# Reshaping a nanobody against a Corynebacterium acyltransferase

A tyrosine on a loop of this Corynebacterium acyltransferase formed the landmark of the binding site, where two loops of the starting nanobody converged. Around it lay a few hydrophobic side chains, an arginine and many acidic residues.

The target sequence was: MSHFVEVKQLKDMSALELHEVYKLRVGIFVNEQNTAYEEVDEIDALETTRHILIWNSPEKKEILGNIRVYEDEVEGKDVMRLGRVCVTEAERGTGLSKEMMQYTINWADETYPDKDLVLDARTPLVGWYEKFGFRQIAPEYPFADITLTPMMKLH

The starting nanobody (VHH) was: QVQLVESGGGLVQAGGSLRLSCAASESLSRYDRYGWFRQAPGPEREFVATILSNADVTYYRNSVKGRFTISRDNAKNTVYLQMNNMKPEDTAVYYCAAIRNPSIRSARLFPYWGQGTQVTVSS

Structure prediction before any mutation:
Amino acid sequence: MSHFVEVKQLKDMSALELHEVYKLRVGIFVNEQNTAYEEVDEIDALETTRHILIWNSPEKKEILGNIRVYEDEVEGKDVMRLGRVCVTEAERGTGLSKEMMQYTINWADETYPDKDLVLDARTPLVGWYEKFGFRQIAPEYPFADITLTPMMKLH
Amino acid sequence: QVQLVESGGGLVQAGGSLRLSCAASESLSRYDRYGWFRQAPGPEREFVATILSNADVTYYRNSVKGRFTISRDNAKNTVYLQMNNMKPEDTAVYYCAAIRNPSIRSARLFPYWGQGTQVTVSS
Repeated sequence: MSHFVEVKQLKDMSALELHEVYKLRVGIFVNEQNTAYEEVDEIDALETTRHILIWNSPEKKEILGNIRVYEDEVEGKDVMRLGRVCVTEAERGTGLSKEMMQYTINWADETYPDKDLVLDARTPLVGWYEKFGFRQIAPEYPFADITLTPMMKLH
Repeated sequence: QVQLVESGGGLVQAGGSLRLSCAASESLSRYDRYGWFRQAPGPEREFVATILSNADVTYYRNSVKGRFTISRDNAKNTVYLQMNNMKPEDTAVYYCAAIRNPSIRSARLFPYWGQGTQVTVSS
């Protein structure tokens, strides 16, 4: 990977790093996608939450992509939930999203070898997540102006 | 900041039925998912059922599937739990909770809680 990758808890980010992360997420999920959920929430600060951050360089002048991973529960089993999956507009079509997702899966498999991965995909992206081994585990459902599909990748 | 008030708890004999209500202080549409959780003597609240505020999408703990039904009435700002064929193992304090996230299921992640209502199932 030609970019600089970090895995951090919220409390370990500098103020400027956090500013870059929230600028990316708010720009994508609130401004571009117009998703009407609580973008900055308590999950960001949980002890189990890890932010996978893709920077342009070790100097961290520009964030390029972001995923957050945290503990959740599905039908009584502990799982790792992925959310806030995004890259900058300039990095779309470059392969960065694929590299970031593969890094995240590898990291999660090494760190939590006994936990499956889950996410609720925007339904048009189901085919993309399937390429990484996620499969649909429950019916799609509406949320705001989009449809979400619950998916799981077995460890 | 929603206030959630549970009611309808009490004593019921095994095999009986009970209906819980959770009155919300504001429109149910202000939150994305509502849930019922329960705590028997012990450290943790366990998931019972959840429902989306804007769709009839429900999830149940395996041990209550077919016996319990979560529902909502948005006009009354109320979420319900119909509990049928109750068993002594259903004895617990039942809590209503809400979250602004459509994907989350775990009790540890819900930020808004009611005070709880006691349900006791006698043999």

Every binding outcome here came from evaluating the interface of a predicted structure, so structures and outcomes alike were computed, not measured. Residues are numbered sequentially along each chain, without an antibody numbering scheme.

The landmark tyrosine was the target's Y141, met by the binder's L52 and V57 from CDR2 and P102 from CDR3. The rest of CDR3 reached target E38, R81, D120 and the strand around D72. Each variant was made from the template, meaning the best design up to that point.

1. R100→N, in CDR3, was predicted to strengthen binding. The arginine had formed a salt bridge with target E38, whereas the shorter, neutral asparagine simply rested against it. Farther along the loop, binder S106 exchanged its backbone hydrogen bond to target D72 for a side-chain one, R108 took over its packing against D72, and S103 lost a backbone hydrogen bond to target R81. The gain may have come from this resettling of the loop, though the contacts gave no clear reason. The variant became the template.

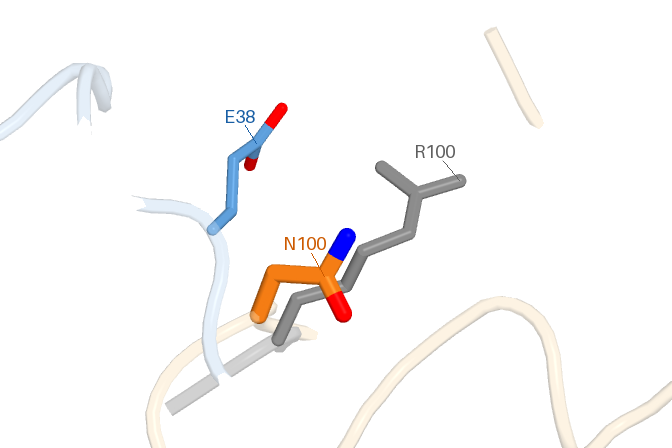
R100→N beside target E38, with the old side chain in gray, the new one in orange and the target in blue. Dashes in these pictures mark polar contacts in a single prediction; the discussion ignores those that don't recur across predictions.

2. D32→E in CDR1 and P102→L in CDR3 were together predicted to weaken binding greatly. In the template, D32 lay against target F143, while P102 nestled among target Y37, F143 and L148 and made a backbone hydrogen bond to Y141. The variant could not be placed reliably on the target. Losing the compact, rigid proline may have disturbed the loop, but the longer acid at position 32 could also have contributed.

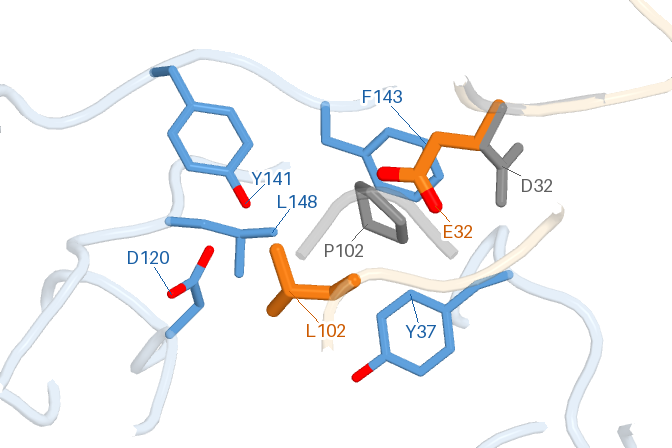
P102→L and D32→E, laid onto the template's pose, near target Y37, Y141, F143 and L148.

3. Pairing S106→L with R108→Y, both in CDR3, sharply weakened predicted binding. S106 had hydrogen-bonded to target D72 and touched E73, and R108 had formed salt bridges with target E71 and D78. No trustworthy arrangement of the complex emerged. Leucine cannot make serine's side-chain hydrogen bond and tyrosine has no positive charge, so either could have been a poor match for this acidic stretch.

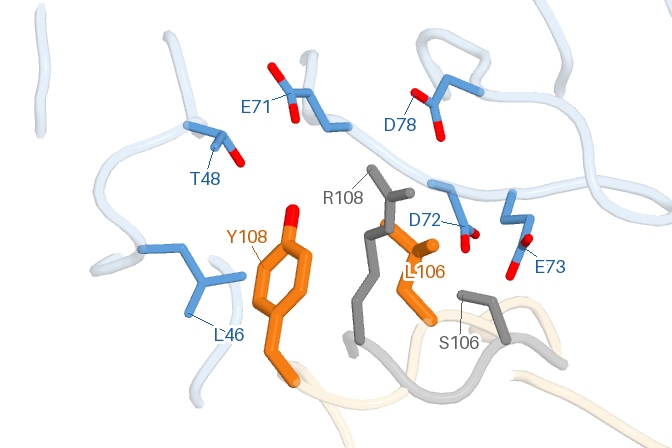
R108→Y and S106→L with target E71, D72, E73 and D78.

4. S103→A, in CDR3, left predicted binding about the same. Alanine stayed against target D120 but lacked the hydroxyl with which serine had hydrogen-bonded to it. That bond apparently added little, perhaps because a hydroxyl and a carboxylate can bond to water about as readily as to each other. The template kept its serine.

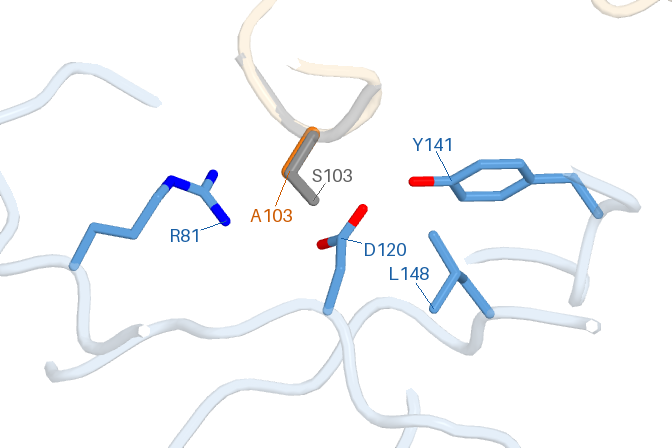
S103→A among target R81, D120, Y141 and L148.

5. With A55→I in CDR2 and R108→G in CDR3, binding was predicted to be far weaker. A55 had only grazed target P142, whereas R108 had paired with target E71 and D78 and leaned on D72. The variant's position was too uncertain to read new contacts from. Glycine removes the charge and loosens the backbone, which made it the likelier cause, although neither change was tested alone.

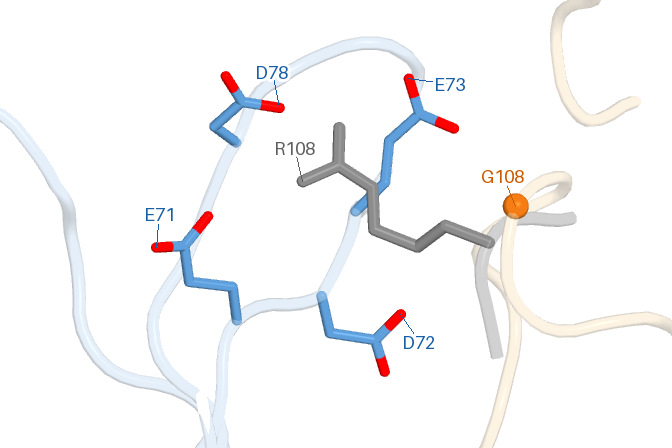
R108→G near target E71, D72, E73 and D78.

6. D32→R, a charge reversal in CDR1, was predicted to weaken binding severely. The arginine kept the contact with target F143 and reached on to target A36, touching it and hydrogen-bonding to its backbone. Meanwhile binder S106 returned to a backbone hydrogen bond with target D72, and binder R108 slipped off that residue. These contacts did not explain so large a loss, and they showed that an added hydrogen bond need not mean a better interface.

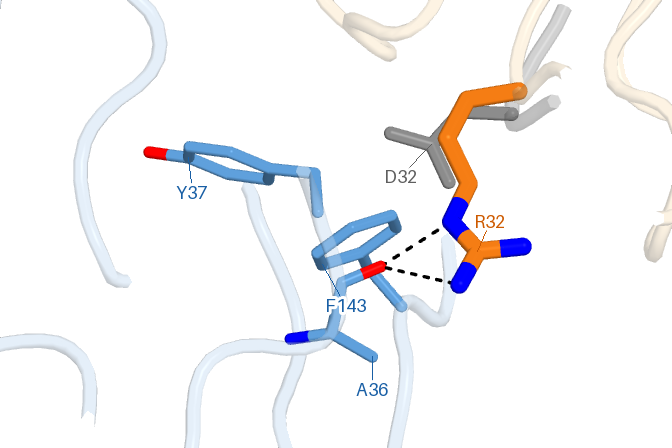
D32→R with target A36, Y37 and F143.

7. For S103→H, the prediction was much weaker binding. Histidine gave up serine's hydrogen bond to target D120 and pressed against both D120 and R81. Alanine had lost the same bond at no evident cost, so the likelier problem was bulk, with a ring crowding the space beside these charged target residues.

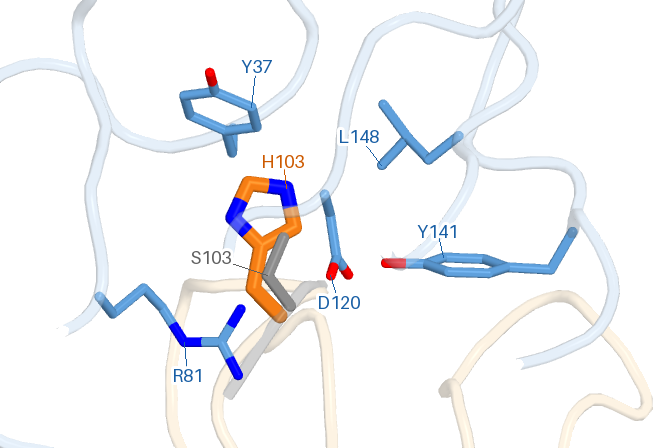
S103→H among target Y37, R81, D120, Y141 and L148.

8. L52→P, in CDR2, was predicted to weaken binding. Leucine had rested on target Y141, but proline made no lasting contact with the target. Binder A55 now met target P142, and binder Y59 touched target A138 and hydrogen-bonded to the backbone of P139. Those additions apparently did not make up for the hydrophobic contact lost at Y141, and proline may also have strained the local backbone.

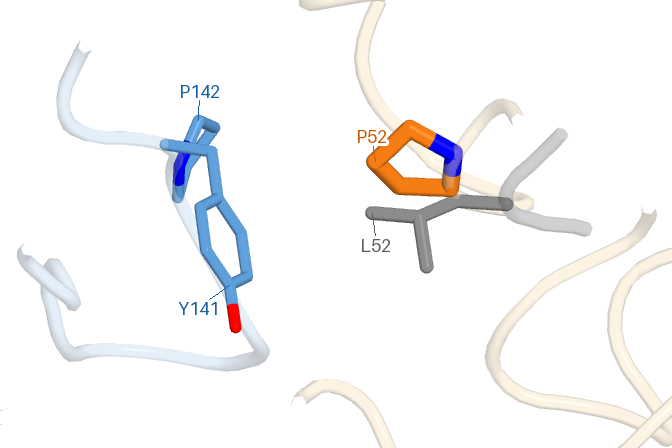
L52→P beside target Y141 and P142.

9. Combining N100→R with R108→D in CDR3 weakened modelled binding by a wide margin. The template's N100 had touched target E38, but the variant found no dependable placement. The first change restored the arginine that had fared less well at the start. The second put a negative charge where R108 had paired with target E71 and D78, so repulsion plausibly added to the loss.

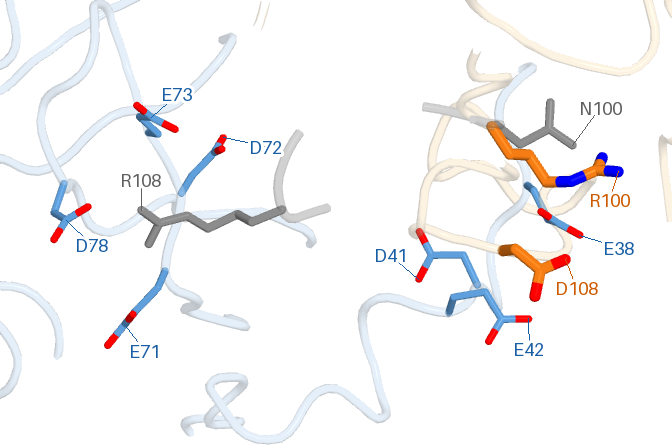
R108→D and N100→R, laid onto the template's pose, near target E38, E71, D72 and D78.

10. S103→T together with R108→S was predicted to weaken binding substantially. Threonine stayed against target D120 without hydrogen-bonding to it, and its backbone bonded to target R81. Serine at 108 had no consistent partner, so the salt bridges to target E71 and D78 vanished. Every variant that replaced R108 had fared badly, which suggested that its charge and reach mattered, but each had carried a second change.

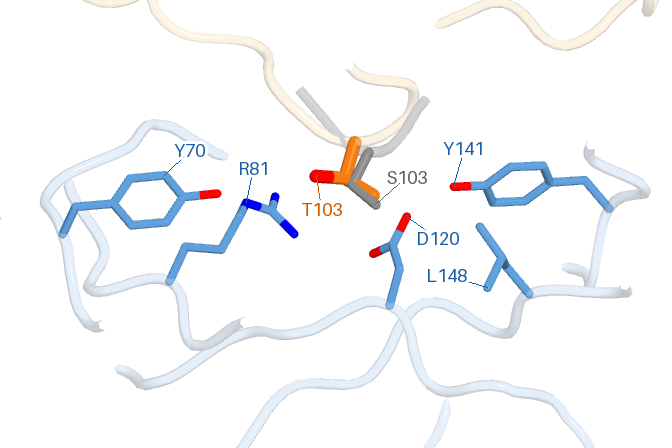
S103→T with target Y70, R81, D120, Y141 and L148.

11. R105→Q, in CDR3, strengthened predicted binding. The arginine had made a salt bridge with target D120 but sat close to the like charge of target R81. Glutamine lay along target E73 and V74, hydrogen-bonding to the backbone of E75 and using its own backbone to bond to D72. The binder's framework joined in, with F47 against target E75 and K65 forming a salt bridge to it. Hydrogen bonds from binder P102, S103 and S106 were lost, but relief of the repulsion and a broader interface probably outweighed them. This change was carried into the template.

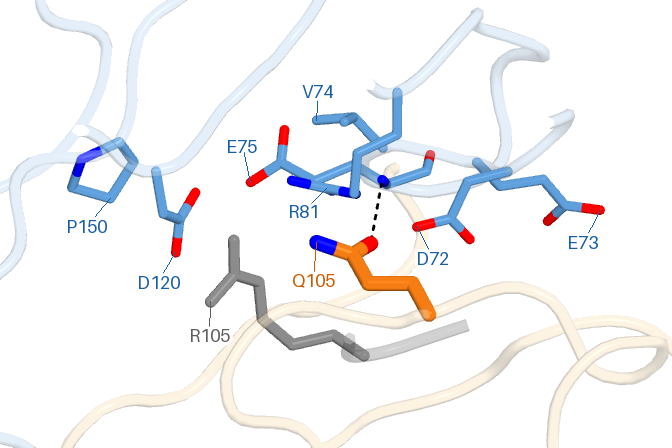
R105→Q with target D72, E73, V74, E75, R81 and D120.

12. The neighboring CDR3 changes S103→T and I104→Y were predicted to weaken binding greatly. Threonine still touched target D120 but lacked serine's backbone hydrogen bond to R81. I104 had sat against target I43, Y70 and D72, while the tyrosine swapped D72 for R81 and hydrogen-bonded to target R68 and Y70. Binder P102 also came away from target L148. The added bulk may have pushed the loop out of place, though the two changes could not be separated.

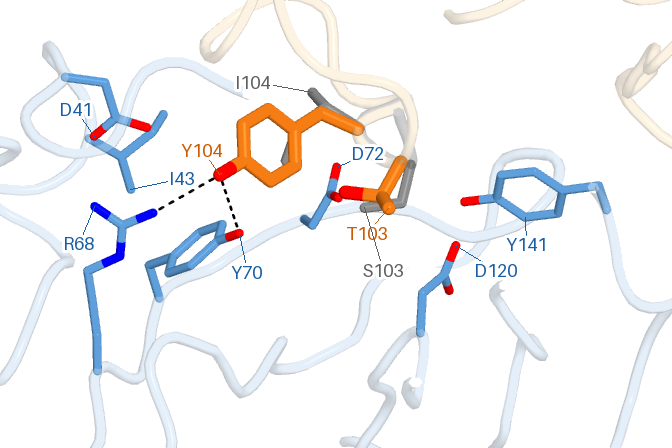
I104→Y and S103→T near target I43, R68, Y70, D72 and D120.

13. With N101→S and I104→A, both in CDR3, binding was predicted to strengthen. N101 had only brushed target I43 and Y70, and serine made no regular contact. Alanine gave up isoleucine's packing and just skimmed target D72. Between them, however, binder P102 regained its backbone hydrogen bond to target Y141, and binder S103 shifted from target D120 to R81. Smaller side chains may have let the loop seat better, but neither could be credited alone. Both entered the template.

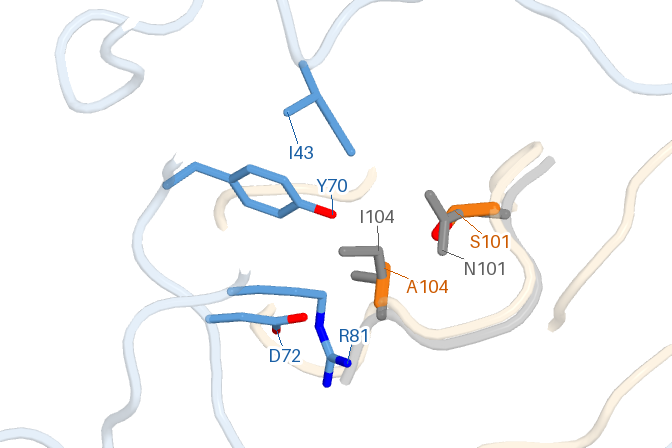
I104→A and N101→S near target I43, Y70, D72 and R81.

14. S106→D and L109→S, again in CDR3, brought a large weakening of predicted binding. Aspartate kept serine's contacts with target D72 and E73 but placed a negative charge near E73 and D78. Serine at 109 made only glancing contacts where leucine had covered target Y70 and D72. Repulsion and lost hydrophobic packing were both plausible causes, and gains elsewhere, including a hydrogen bond from binder N100 to target E38, did not compensate.

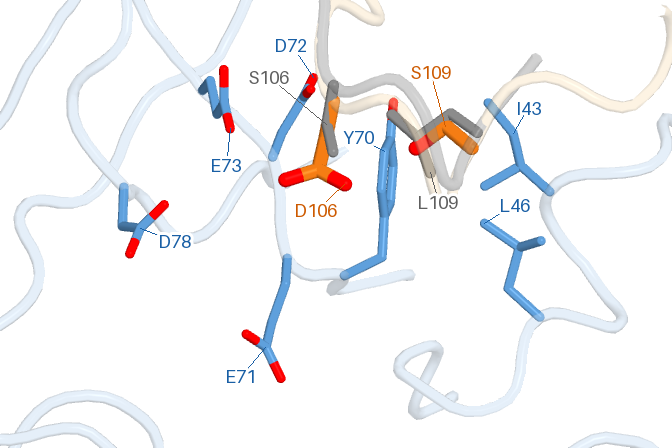
S106→D and L109→S with target L46, Y70, E71, D72, E73 and D78.

15. L52→F, in CDR2, was predicted to weaken binding. Phenylalanine kept the contact with target Y141 and extended it to F143. Elsewhere, binder Y59 left target E75, while binder R61 met target G76 and binder N62 made a backbone hydrogen bond with E75. The larger ring may have tilted the nanobody, although the local contacts alone did not account for the result.

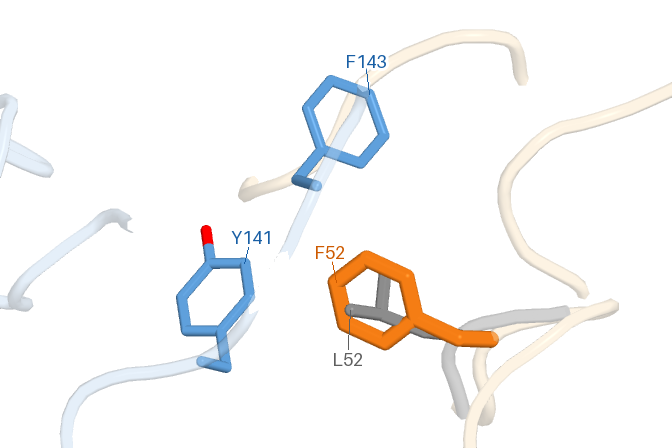
L52→F beside target Y141 and F143.

16. V57→F, also in CDR2, made no appreciable difference to predicted binding. Like valine, phenylalanine lay against target Y141, and it reached P139 as well. This position seemed to have room for a ring but little to gain from one, and valine stayed in the template.

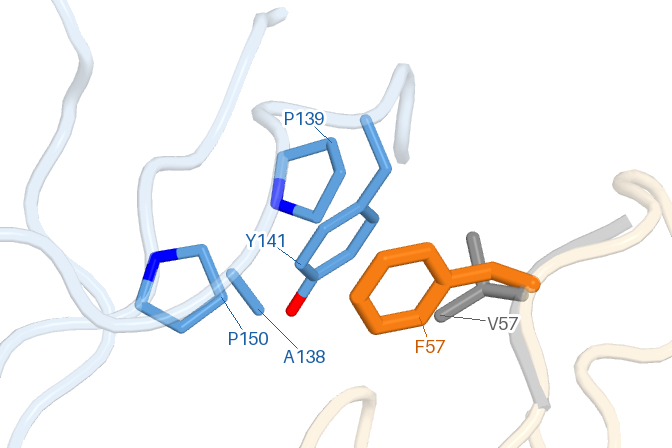
V57→F near target A138, P139, Y141 and P150.

17. When V57→I in CDR2 was joined by P102→V in CDR3, predicted binding weakened. Isoleucine preserved the contact with target Y141. Valine at 102 still touched target Y141 and F143, but it lost proline's backbone hydrogen bond to Y141 and its contact with L148. Binder Y59 also parted from target E75. Since position 57 had tolerated phenylalanine, the loss of proline was the more probable cause, though it was not isolated.

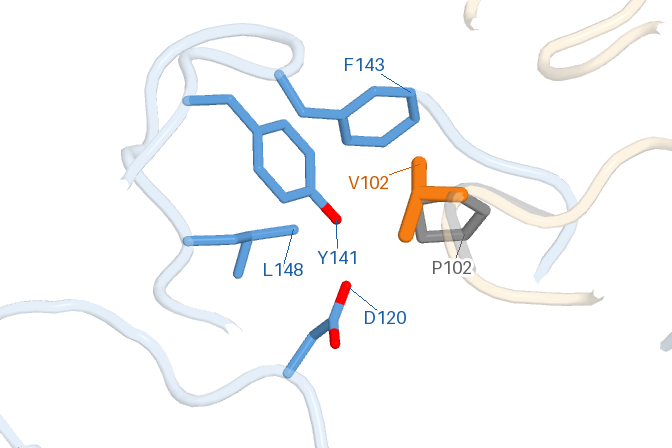
P102→V among target D120, Y141, F143 and L148.

The best design overall was variant 13, which carried R100→N, N101→S, I104→A and R105→Q. It was predicted to bind far more strongly than the starting nanobody, and its interface was modelled with confidence.

Its sequence was: QVQLVESGGGLVQAGGSLRLSCAASESLSRYDRYGWFRQAPGPEREFVATILSNADVTYYRNSVKGRFTISRDNAKNTVYLQMNNMKPEDTAVYYCAAINSPSAQSARLFPYWGQGTQVTVSS

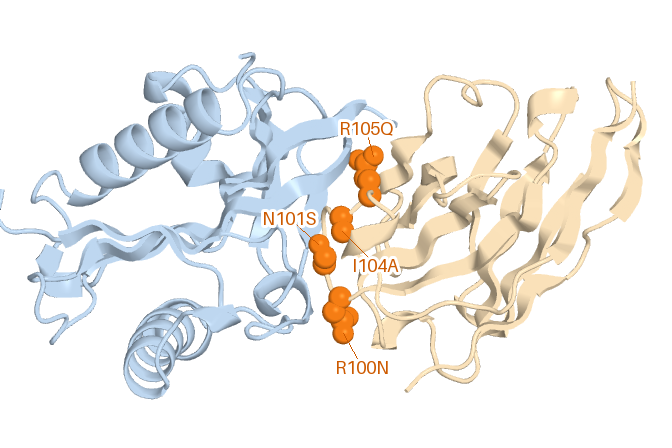
The whole final complex, with the target in pale blue, the binder in pale orange and the side chains that differ from the start as orange spheres.

The predictions favored a binder that held both the target's aromatic loop and its acidic stretch. At target Y141, F143 and L148, that meant a compact proline at binder position 102, supported by leucine at 52, valine or phenylalanine at 57 and aspartate at 32. Along target Y70 to E75, it meant a neutral, polar glutamine at 105, a small serine at 106, a positive arginine at 108 and a hydrophobic leucine at 109, with binder F47, Y59 and K65 gathered around target E75. The evidence for positions 102, 106, 108 and 109 came only from paired changes.

Elsewhere in CDR3, the predictions favored modest, uncharged side chains: asparagine at 100, serine or alanine at 103, and serine at 101 together with alanine at 104. They argued against bulk at 103 and probably 104, arginine at 32, and proline or phenylalanine at 52. They also suggested matching charge to its immediate neighbors, keeping acids away from target E71, E73 and D78 and, even on this acidic surface, keeping positive charge away from target R81.